# Side-chain swaps in a nanobody against chorismate mutase

Target, chorismate mutase from Halarsenatibacteraceae: MLAIRGATTIKEDNKESVQNAVRELIKEIWSSNTINESEVISITFSTTSDIKSYYPAKAFRDLGYDRIPLFSSLEPEITGALDHTIRLLIYLERPNSRDVKHIYLNEAANLRPDLID

Starting nanobody (numbered sequentially, without an antibody scheme): QVQLQESGGGLVQAGGSLRLSCAASERSFSDYTVGWFRQAPGREREFLAQIQWNGKFTYYAESVKDRTTISRDNAKNTVYLEMNNLNADDTGIYFCAASLALKIERPSRVEYWGQGTQVTVSS

Predicted complex (target, then binder):
Amino acid sequence: MLAIRGATTIKEDNKESVQNAVRELIKEIWSSNTINESEVISITFSTTSDIKSYYPAKAFRDLGYDRIPLFSSLEPEITGALDHTIRLLIYLERPNSRDVKHIYLNEAANLRPDLID
Amino acid sequence: QVQLQESGGGLVQAGGSLRLSCAASERSFSDYTVGWFRQAPGREREFLAQIQWNGKFTYYAESVKDRTTISRDNAKNTVYLEMNNLNADDTGIYFCAASLALKIERPSRVEYWGQGTQVTVSS
Repeated sequence: MLAIRGATTIKEDNKESVQNAVRELIKEIWSSNTINESEVISITFSTTSDIKSYYPAKAFRDLGYDRIPLFSSLEPEITGALDHTIRLLIYLERPNSRDVKHIYLNEAANLRPDLID
Repeated sequence: QVQLQESGGGLVQAGGSLRLSCAASERSFSDYTVGWFRQAPGREREFLAQIQWNGKFTYYAESVKDRTTISRDNAKNTVYLEMNNLNADDTGIYFCAASLALKIERPSRVEYWGQGTQVTVSS
């Protein structure tokens, strides 16, 4: 079993921004890791408390993935932490991959500059 | 607005193959998931296949996956459907479909439809 982490940020808290952010994050995770839907066990999403307009999990459903179990949570409020952030954790079962590529987009890329290579 | 134009329909002999093309003029077409559906008279549109924006991920309806190939050429803004070993049940109108969603096997997720091209399989 493998796990992939991802994160991104939005500029404005509205439905379209959440949908676009989740779409771009999932596109990058899928392409960078050659994901088949059948390999995905579950996805857990978290958001900072300043995102109130739309569930990232629902934005993921809007992409057409109806069968994958999803869970949503709230990030702890930490002084100095990045605002307007959507994070996810994907659990996978696949036969032969040792390495995964974690994906950090927009302002979230500053959390892991060591992964930008 | 994405406008889709199907081509390659017509009369095909049973046991033969079909090759359909779906072209768009908008450069943003390469950002879309593109799929093919078909509709027999009196029936609902049936999903056949889709290909994602980068051309690397395809999904096929179980009923046709062994004889169907979808591909895309983003330089030409065109998606292709090939289906082999046709039979009378393959007769119908074939529709190109596009969406920014990533999985579009349900018609309700399709944002843009082509006008459709008739395929008729003769015995």

Binding was never measured; all structures and effects described here came from a structure prediction model.

## The CDR2 and CDR3 contact surface

Versus the starting sequence, the W53E/R109Y variant was predicted to bind about equally well. In CDR2, Trp53 had packed on target Lys27, and Glu53 formed a salt bridge with it instead. In CDR3, Tyr109 lay against target Asp62 and Gly64, giving up the arginine's salt bridge to Asp66 and hydrogen bond to the Arg61 backbone. Gains and losses may have cancelled, and neither swap was kept.

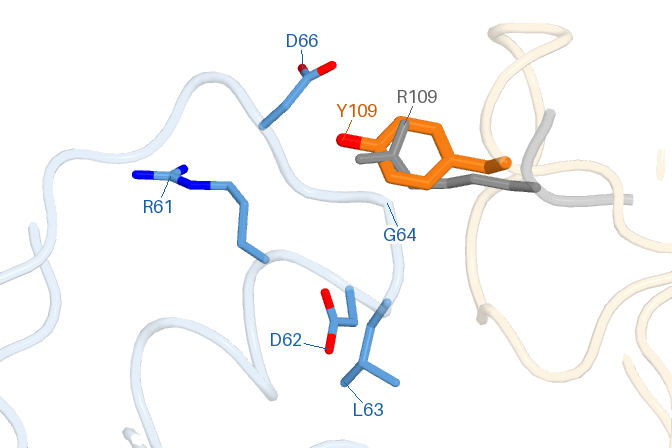
R109Y beside target Arg61 to Gly64 and Asp66, with the old side chain gray, the new one orange and target residues blue. These views use one predicted model apiece and draw its polar contacts as dashes; only those that persist from model to model count as bonds in the text.

Predicted binding after L100E in CDR3 was on par with that of the parent sequence. Leu100 had packed on target Arg23, whereas Glu100 only grazed Arg23 and Leu63, forming no salt bridge despite its complementary charge. Binder Asn54 gained a hydrogen bond to target Ser31, but the parent stayed unchanged.

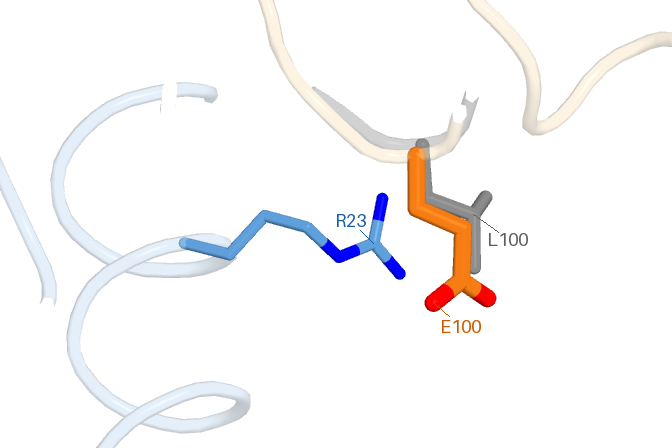
L100E beside target Arg23.

The computed affinity of the N54D/P107E/R109K variant came out ahead of the parent's. Asn54 had scarcely reached target Ser31, while Asp54, a good hydrogen-bond acceptor, bonded to it. Neighboring Trp53 also bonded to Ser31 and packed on target Trp30, and binder Phe57 moved from target Thr34 to Asn36. Position 107 had no stable contact before or after, and Lys109 retained only the arginine's packing on target Gly64. A better-seated CDR2 was a plausible explanation, though no swap was isolated. This variant became the parent sequence.

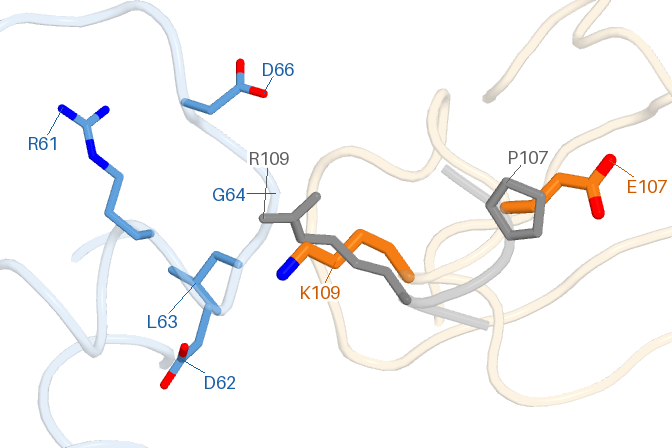
R109K and P107E, with target Arg61 to Gly64 and Asp66.

The paired CDR3 swaps A101H and K103H hurt predicted binding severely, leaving no reliable bound model. Ala101 had rested on target Leu63. Lys103 had formed a salt bridge with target Glu37, packed on Gly64 and Tyr65, and shared a backbone hydrogen bond with Leu63. Histidine may have been too bulky at 101, or too short and weakly charged at 103. Both swaps were dropped.

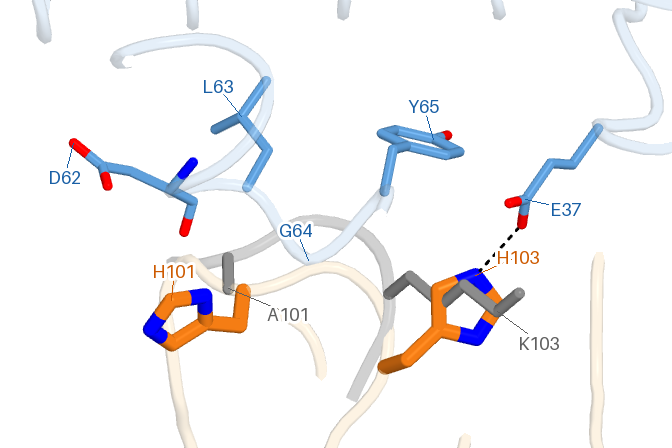
K103H and A101H, with target Glu37 and Asp62 to Tyr65.

With D54Y and K109Y in place, the binder was predicted to fall far short of the parent sequence, which was retained. Tyr54 lay against target Ser31 without the aspartate's hydrogen bond. Binder Trp53 lost its hold on Trp30 and Ser31, and Phe57 left Asn36. Tyr109 added packing on target Asp62 to that on Gly64. Since Tyr109 had appeared earlier without a net penalty, position 54 was the likelier cause.

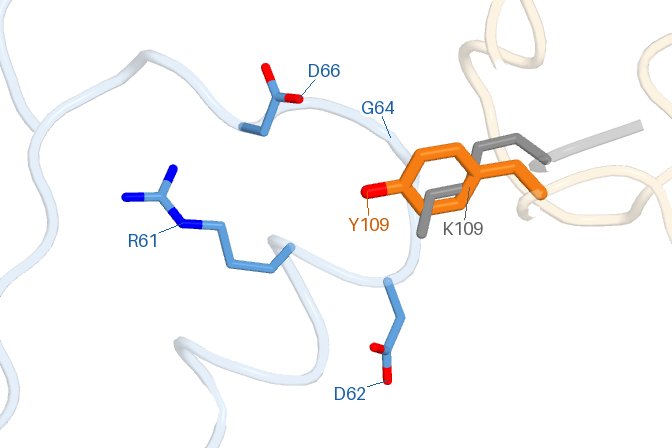
K109Y beside target Arg61, Asp62, Gly64 and Asp66.

## CDR3 along the target's helices and adjoining loop

Versus the parent sequence, which now carried Asp54, Glu107 and Lys109, L100E was predicted to bind better. Leu100 had been only loosely in touch with target Arg23. Glu100 packed on that helical residue and hydrogen-bonded to it through its own backbone. The same swap had been neutral in the starting sequence, so its value evidently depended on the rest of the binder. It was carried forward.

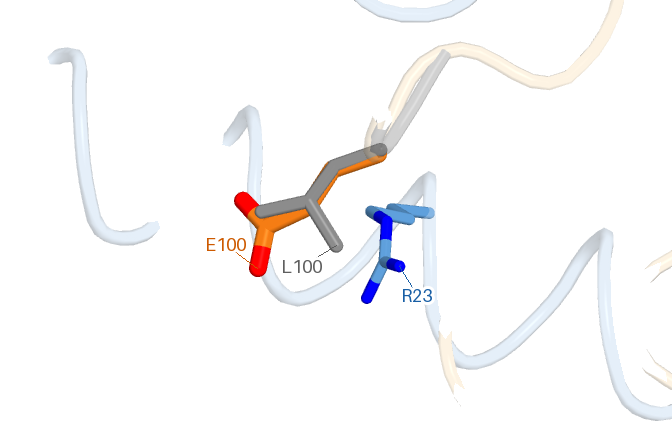
L100E in the Asp54-containing binder, with target Arg23.

Modelled binding after E100L, K103S and K109H was far worse than the parent's, and no dependable pose emerged. The swaps replaced the binder residues that had engaged target Arg23 (Glu100), Glu37 (Lys103) and the Asp62 backbone (Lys109). Leu100 had supported a pose before, which pointed toward the other swaps. Serine, in particular, could not supply the reach or charge of Lys103. None was kept.

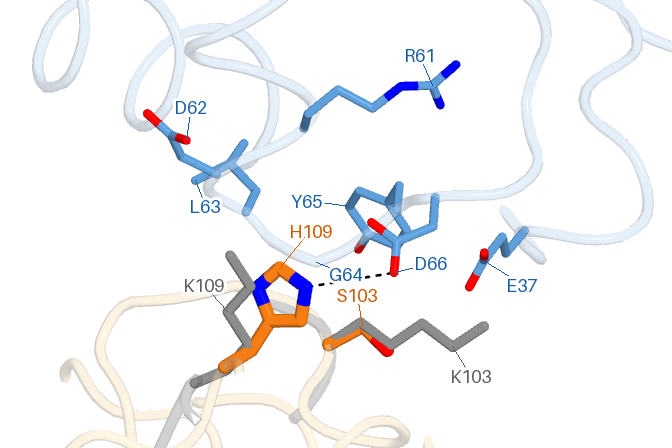
K103S and K109H, with target Glu37 and Arg61 to Asp66.

The predicted affinity of the S108E variant came out about even with the parent's. Neither serine nor glutamate at this CDR3 position made lasting contact with the target, so the added charge apparently had no partner. Ser108 was retained.

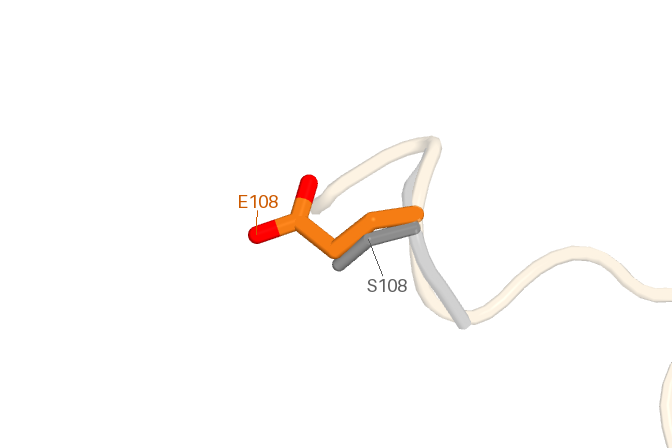
S108E, with no target residue near enough to be drawn.

Together, L102W and R106H hurt predicted binding greatly and yielded no trustworthy complex. Binder Leu102 had nestled among target Ile26, Lys27, Leu63 and Tyr65, with a backbone hydrogen bond to Leu63, while Arg106 had only brushed target Asp66. A tryptophan too large for this mostly hydrophobic site seemed the likelier problem, although it was not tested alone. Both swaps were discarded.

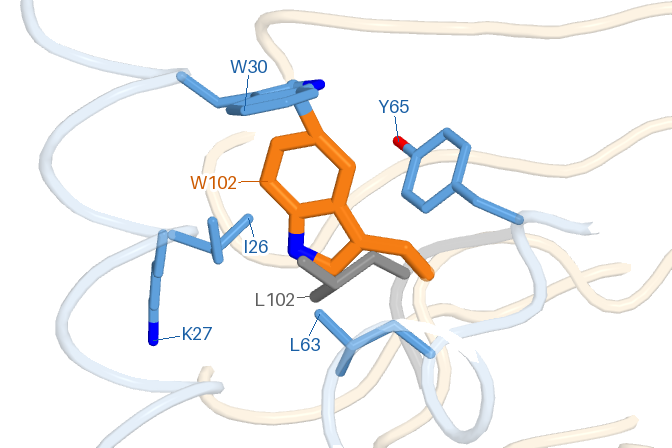
L102W among target Ile26, Lys27, Trp30, Leu63 and Tyr65.

With R106K and K109Q in place, the binder was expected to underperform the parent sequence. Lys106 made a salt bridge with target Asp66, which Arg106 had hardly touched. Gln109 kept the packing on target Gly64 but lost the lysine's hydrogen bond to the Asp62 backbone, and binder Lys103 came close to the like-charged target Arg67. These changes may have outweighed the new salt bridge, and the pair was not adopted.

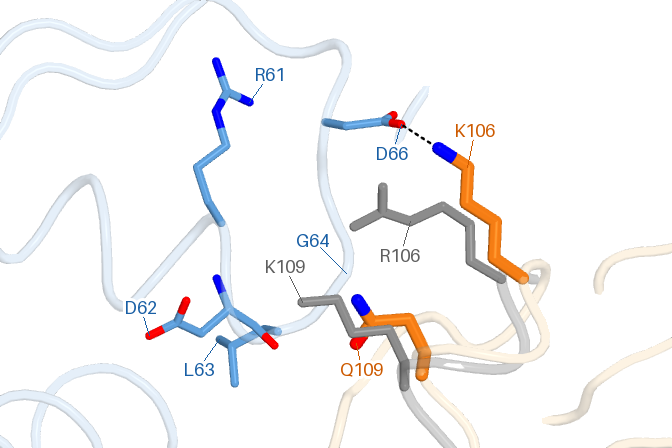
K109Q and R106K, with target Arg61 to Gly64 and Asp66.

## The CDR loops around the target's Arg23–Ser31 helix

Versus the parent sequence, the D31N/W53E/E100R variant was predicted to bind worse. In CDR1, Asn31 lost the aspartate's backbone hydrogen bonds to target Arg23 and Lys27. Glu53 formed salt bridges with both but gave up the tryptophan's contacts with Trp30 and Ser31. Arg100 kept the backbone bond to Arg23 while placing like charges together. The pose shifted, and binder Asp54, Lys56 and Phe57 lost their contacts with target Ser31 and Asn36. The new salt bridges apparently did not make up for displacing CDR2, and the parent was kept.

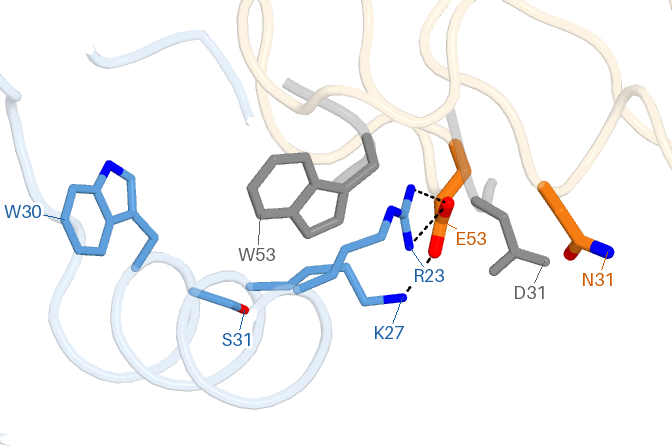
W53E and D31N, with target Arg23, Lys27, Trp30 and Ser31.

Computed binding after the reversions D54N, E100L and K109R was worse than that of the parent sequence. Arg109 regained its bonds to target Asp66 and the Arg61 backbone. However, Asn54 lost the hydrogen bond to target Ser31, and Leu100 lost the backbone bond to Arg23. Binder Trp53 also let go of Trp30 and Ser31, and binder Asp31 lost its bond to Lys27. The grip on this helix seemed to matter more than the restored arginine contacts, and the reversions were dropped.

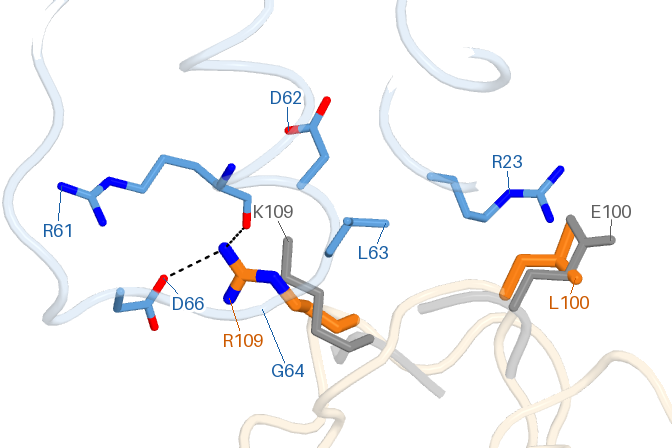
K109R and E100L, with target Arg23, Arg61 to Gly64 and Asp66.

The predicted affinity of the Q52N/D54N/E100L variant came out behind the parent's. Gln52 in CDR2 had lightly touched target Trp30 and Ser31, and the shorter Asn52 made no stable contact. Asn54 and Leu100 were accompanied by the same losses along the helix as in the preceding variant, suggesting a shared cause despite new contacts with target Thr34 and Arg61. The parent was unchanged.

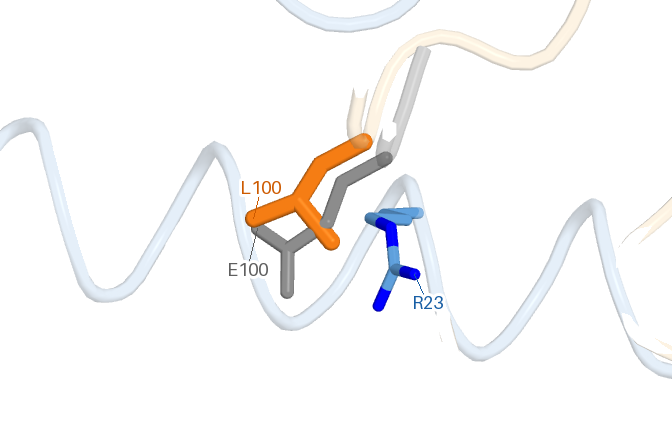
E100L beside target Arg23.

The combination of D31S, D54S and L102W hurt predicted binding badly, with no credible pose to inspect. It replaced the binder aspartates that had bonded to target Arg23, Lys27 and Ser31, and enlarged the side chain between Ile26 and Leu63. Both variants containing Trp102 had now lost the pose, consistent with crowding, though other swaps accompanied it each time. Nothing was carried forward.

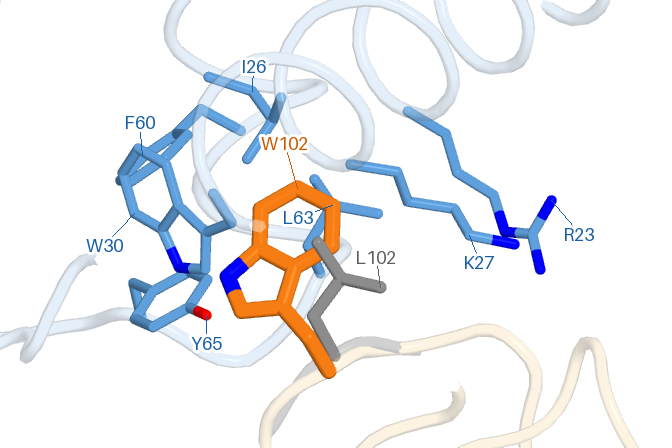
L102W laid onto the parent's pose, with target Arg23, Ile26, Lys27, Trp30, Phe60, Leu63 and Tyr65.

## The Thr34–Asn36 loop and neighboring helix of the target

With F57N in place, the binder appeared in the model to match the parent sequence. Phe57 in CDR2 had packed on target Asn36, whereas Asn57 hydrogen-bonded to Asn36 and the Ile35 backbone. Binder Gln52 gained a bond to target Tyr65, and binder Asp31 lost its bond to Lys27. Polar contacts seemed to serve about as well here as the aromatic ring, and the swap was not kept.

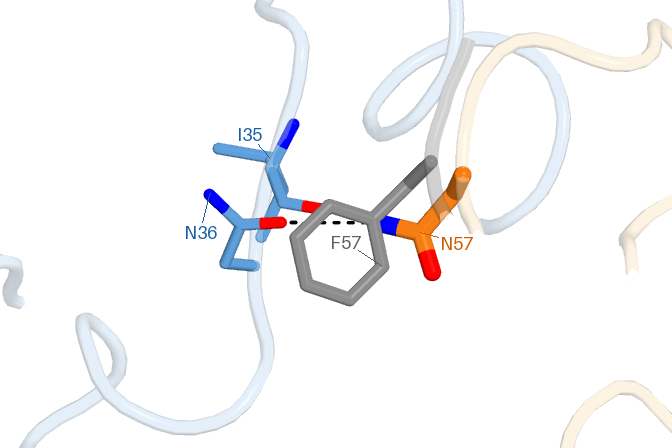
F57N beside target Ile35 and Asn36.

Versus the parent sequence, the Y32K/F57L variant was predicted to bind better. Position 32 in CDR1 had no persistent target contact as either tyrosine or lysine. Leu57 packed along target Thr34, Ile35 and Asn36, where phenylalanine had reached only Asn36. The smaller, more flexible side chain may have followed the loop more closely, though an indirect effect of Lys32 could not be excluded. Both swaps entered the parent sequence.

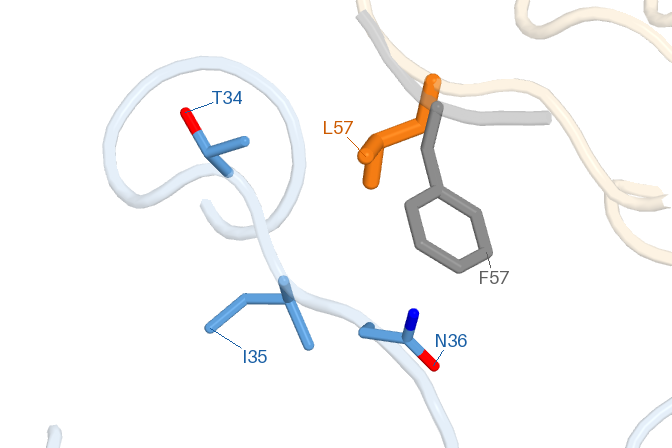
F57L beside target Thr34, Ile35 and Asn36.

Predicted binding after L57V and E100R was better than that of the parent sequence. Val57 kept only the contact with target Thr34. Arg100 exchanged the glutamate's salt bridge to target Arg23 for a like-charge approach, but preserved the packing and backbone bond and reached target Asn20 with a hydrogen bond. Binder Asp31 meanwhile formed salt bridges with Arg23 and Lys27, perhaps offsetting the repulsion. Arg100 had earlier fared worse alongside Asn31 and Glu53, which fitted that reading without proving it. Both swaps were carried forward.

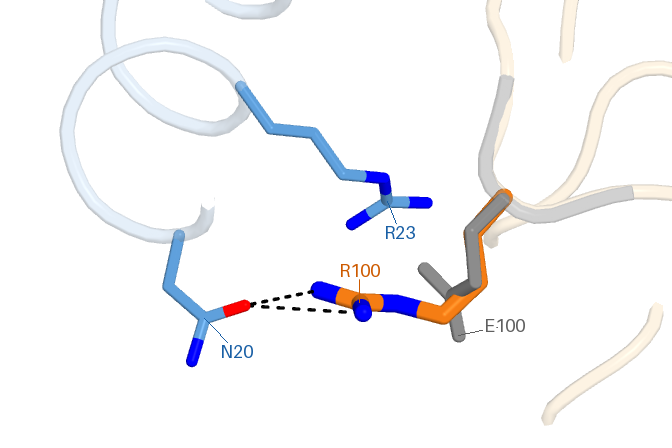
E100R beside target Asn20 and Arg23.

The computed affinity of the D54Y variant came out far behind the parent's. Tyr54 lost the hydrogen bond to target Ser31 and found no stable contact in its place. Binder Asp31 also lost its salt bridges to Arg23 and Lys27 and its backbone bond to Lys27. This lone swap suggested that position 54 helped seat the binder along the whole helix, and Asp54 was retained.

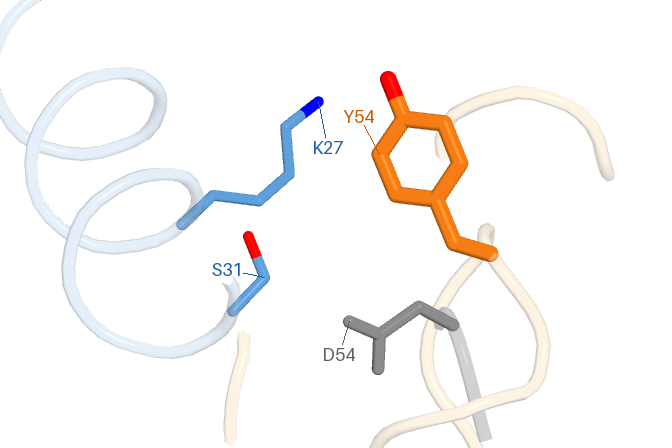
D54Y with target Lys27 and Ser31.

## The resulting interface

The best design carried Y32K, N54D, F57V, L100R, P107E and R109K. It was predicted to bind far better than the starting nanobody, with a confidently modelled interface.

Its sequence: QVQLQESGGGLVQAGGSLRLSCAASERSFSDKTVGWFRQAPGREREFLAQIQWDGKVTYYAESVKDRTTISRDNAKNTVYLEMNNLNADDTGIYFCAASRALKIERESKVEYWGQGTQVTVSS

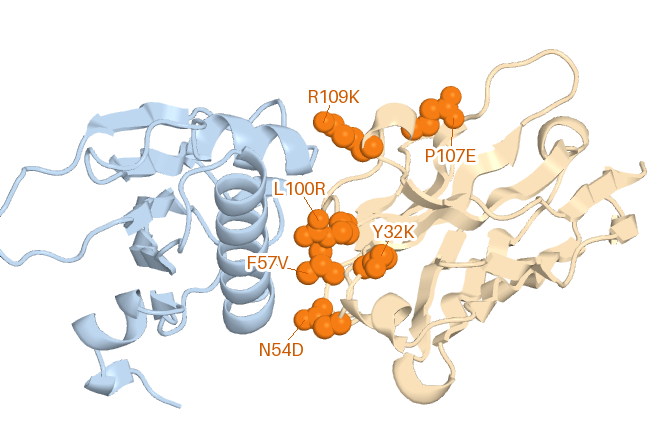
The whole final complex, with the target pale blue, the binder pale orange and side chains that differ from the start as orange spheres.

In CDR3, the predictions favored a small Ala101 on target Leu63, a medium-sized hydrophobic Leu102 among Ile26, Lys27, Leu63 and Tyr65, and a long, positive Lys103 reaching Glu37. The backbones of binder residues 102 and 103 both bonded to Leu63. Positive residues at 106 and 109 lay by target Asp66 and Gly64, although salt bridges to Asp66 did not ensure a gain.

Along the target's Arg23–Ser31 helix, the predictions favored an acidic binder Asp31 facing Arg23 and Lys27, an aromatic Trp53 on Lys27 and Trp30, and a short acceptor, Asp54, at Ser31. Position 100 accepted glutamate or arginine in the right context, with a backbone bond to Arg23 common to the improved designs. Leucine or valine at binder position 57 suited the loop at target Thr34, while positions 32, 107 and 108 made no stable contact.

The clearest swap to avoid was tyrosine at binder position 54. On the weaker evidence of combined swaps, the predictions also disfavored enlarging residues 101 or 102, replacing Lys103, and adding salt bridges at the cost of CDR2's contacts with target Trp30 and Ser31.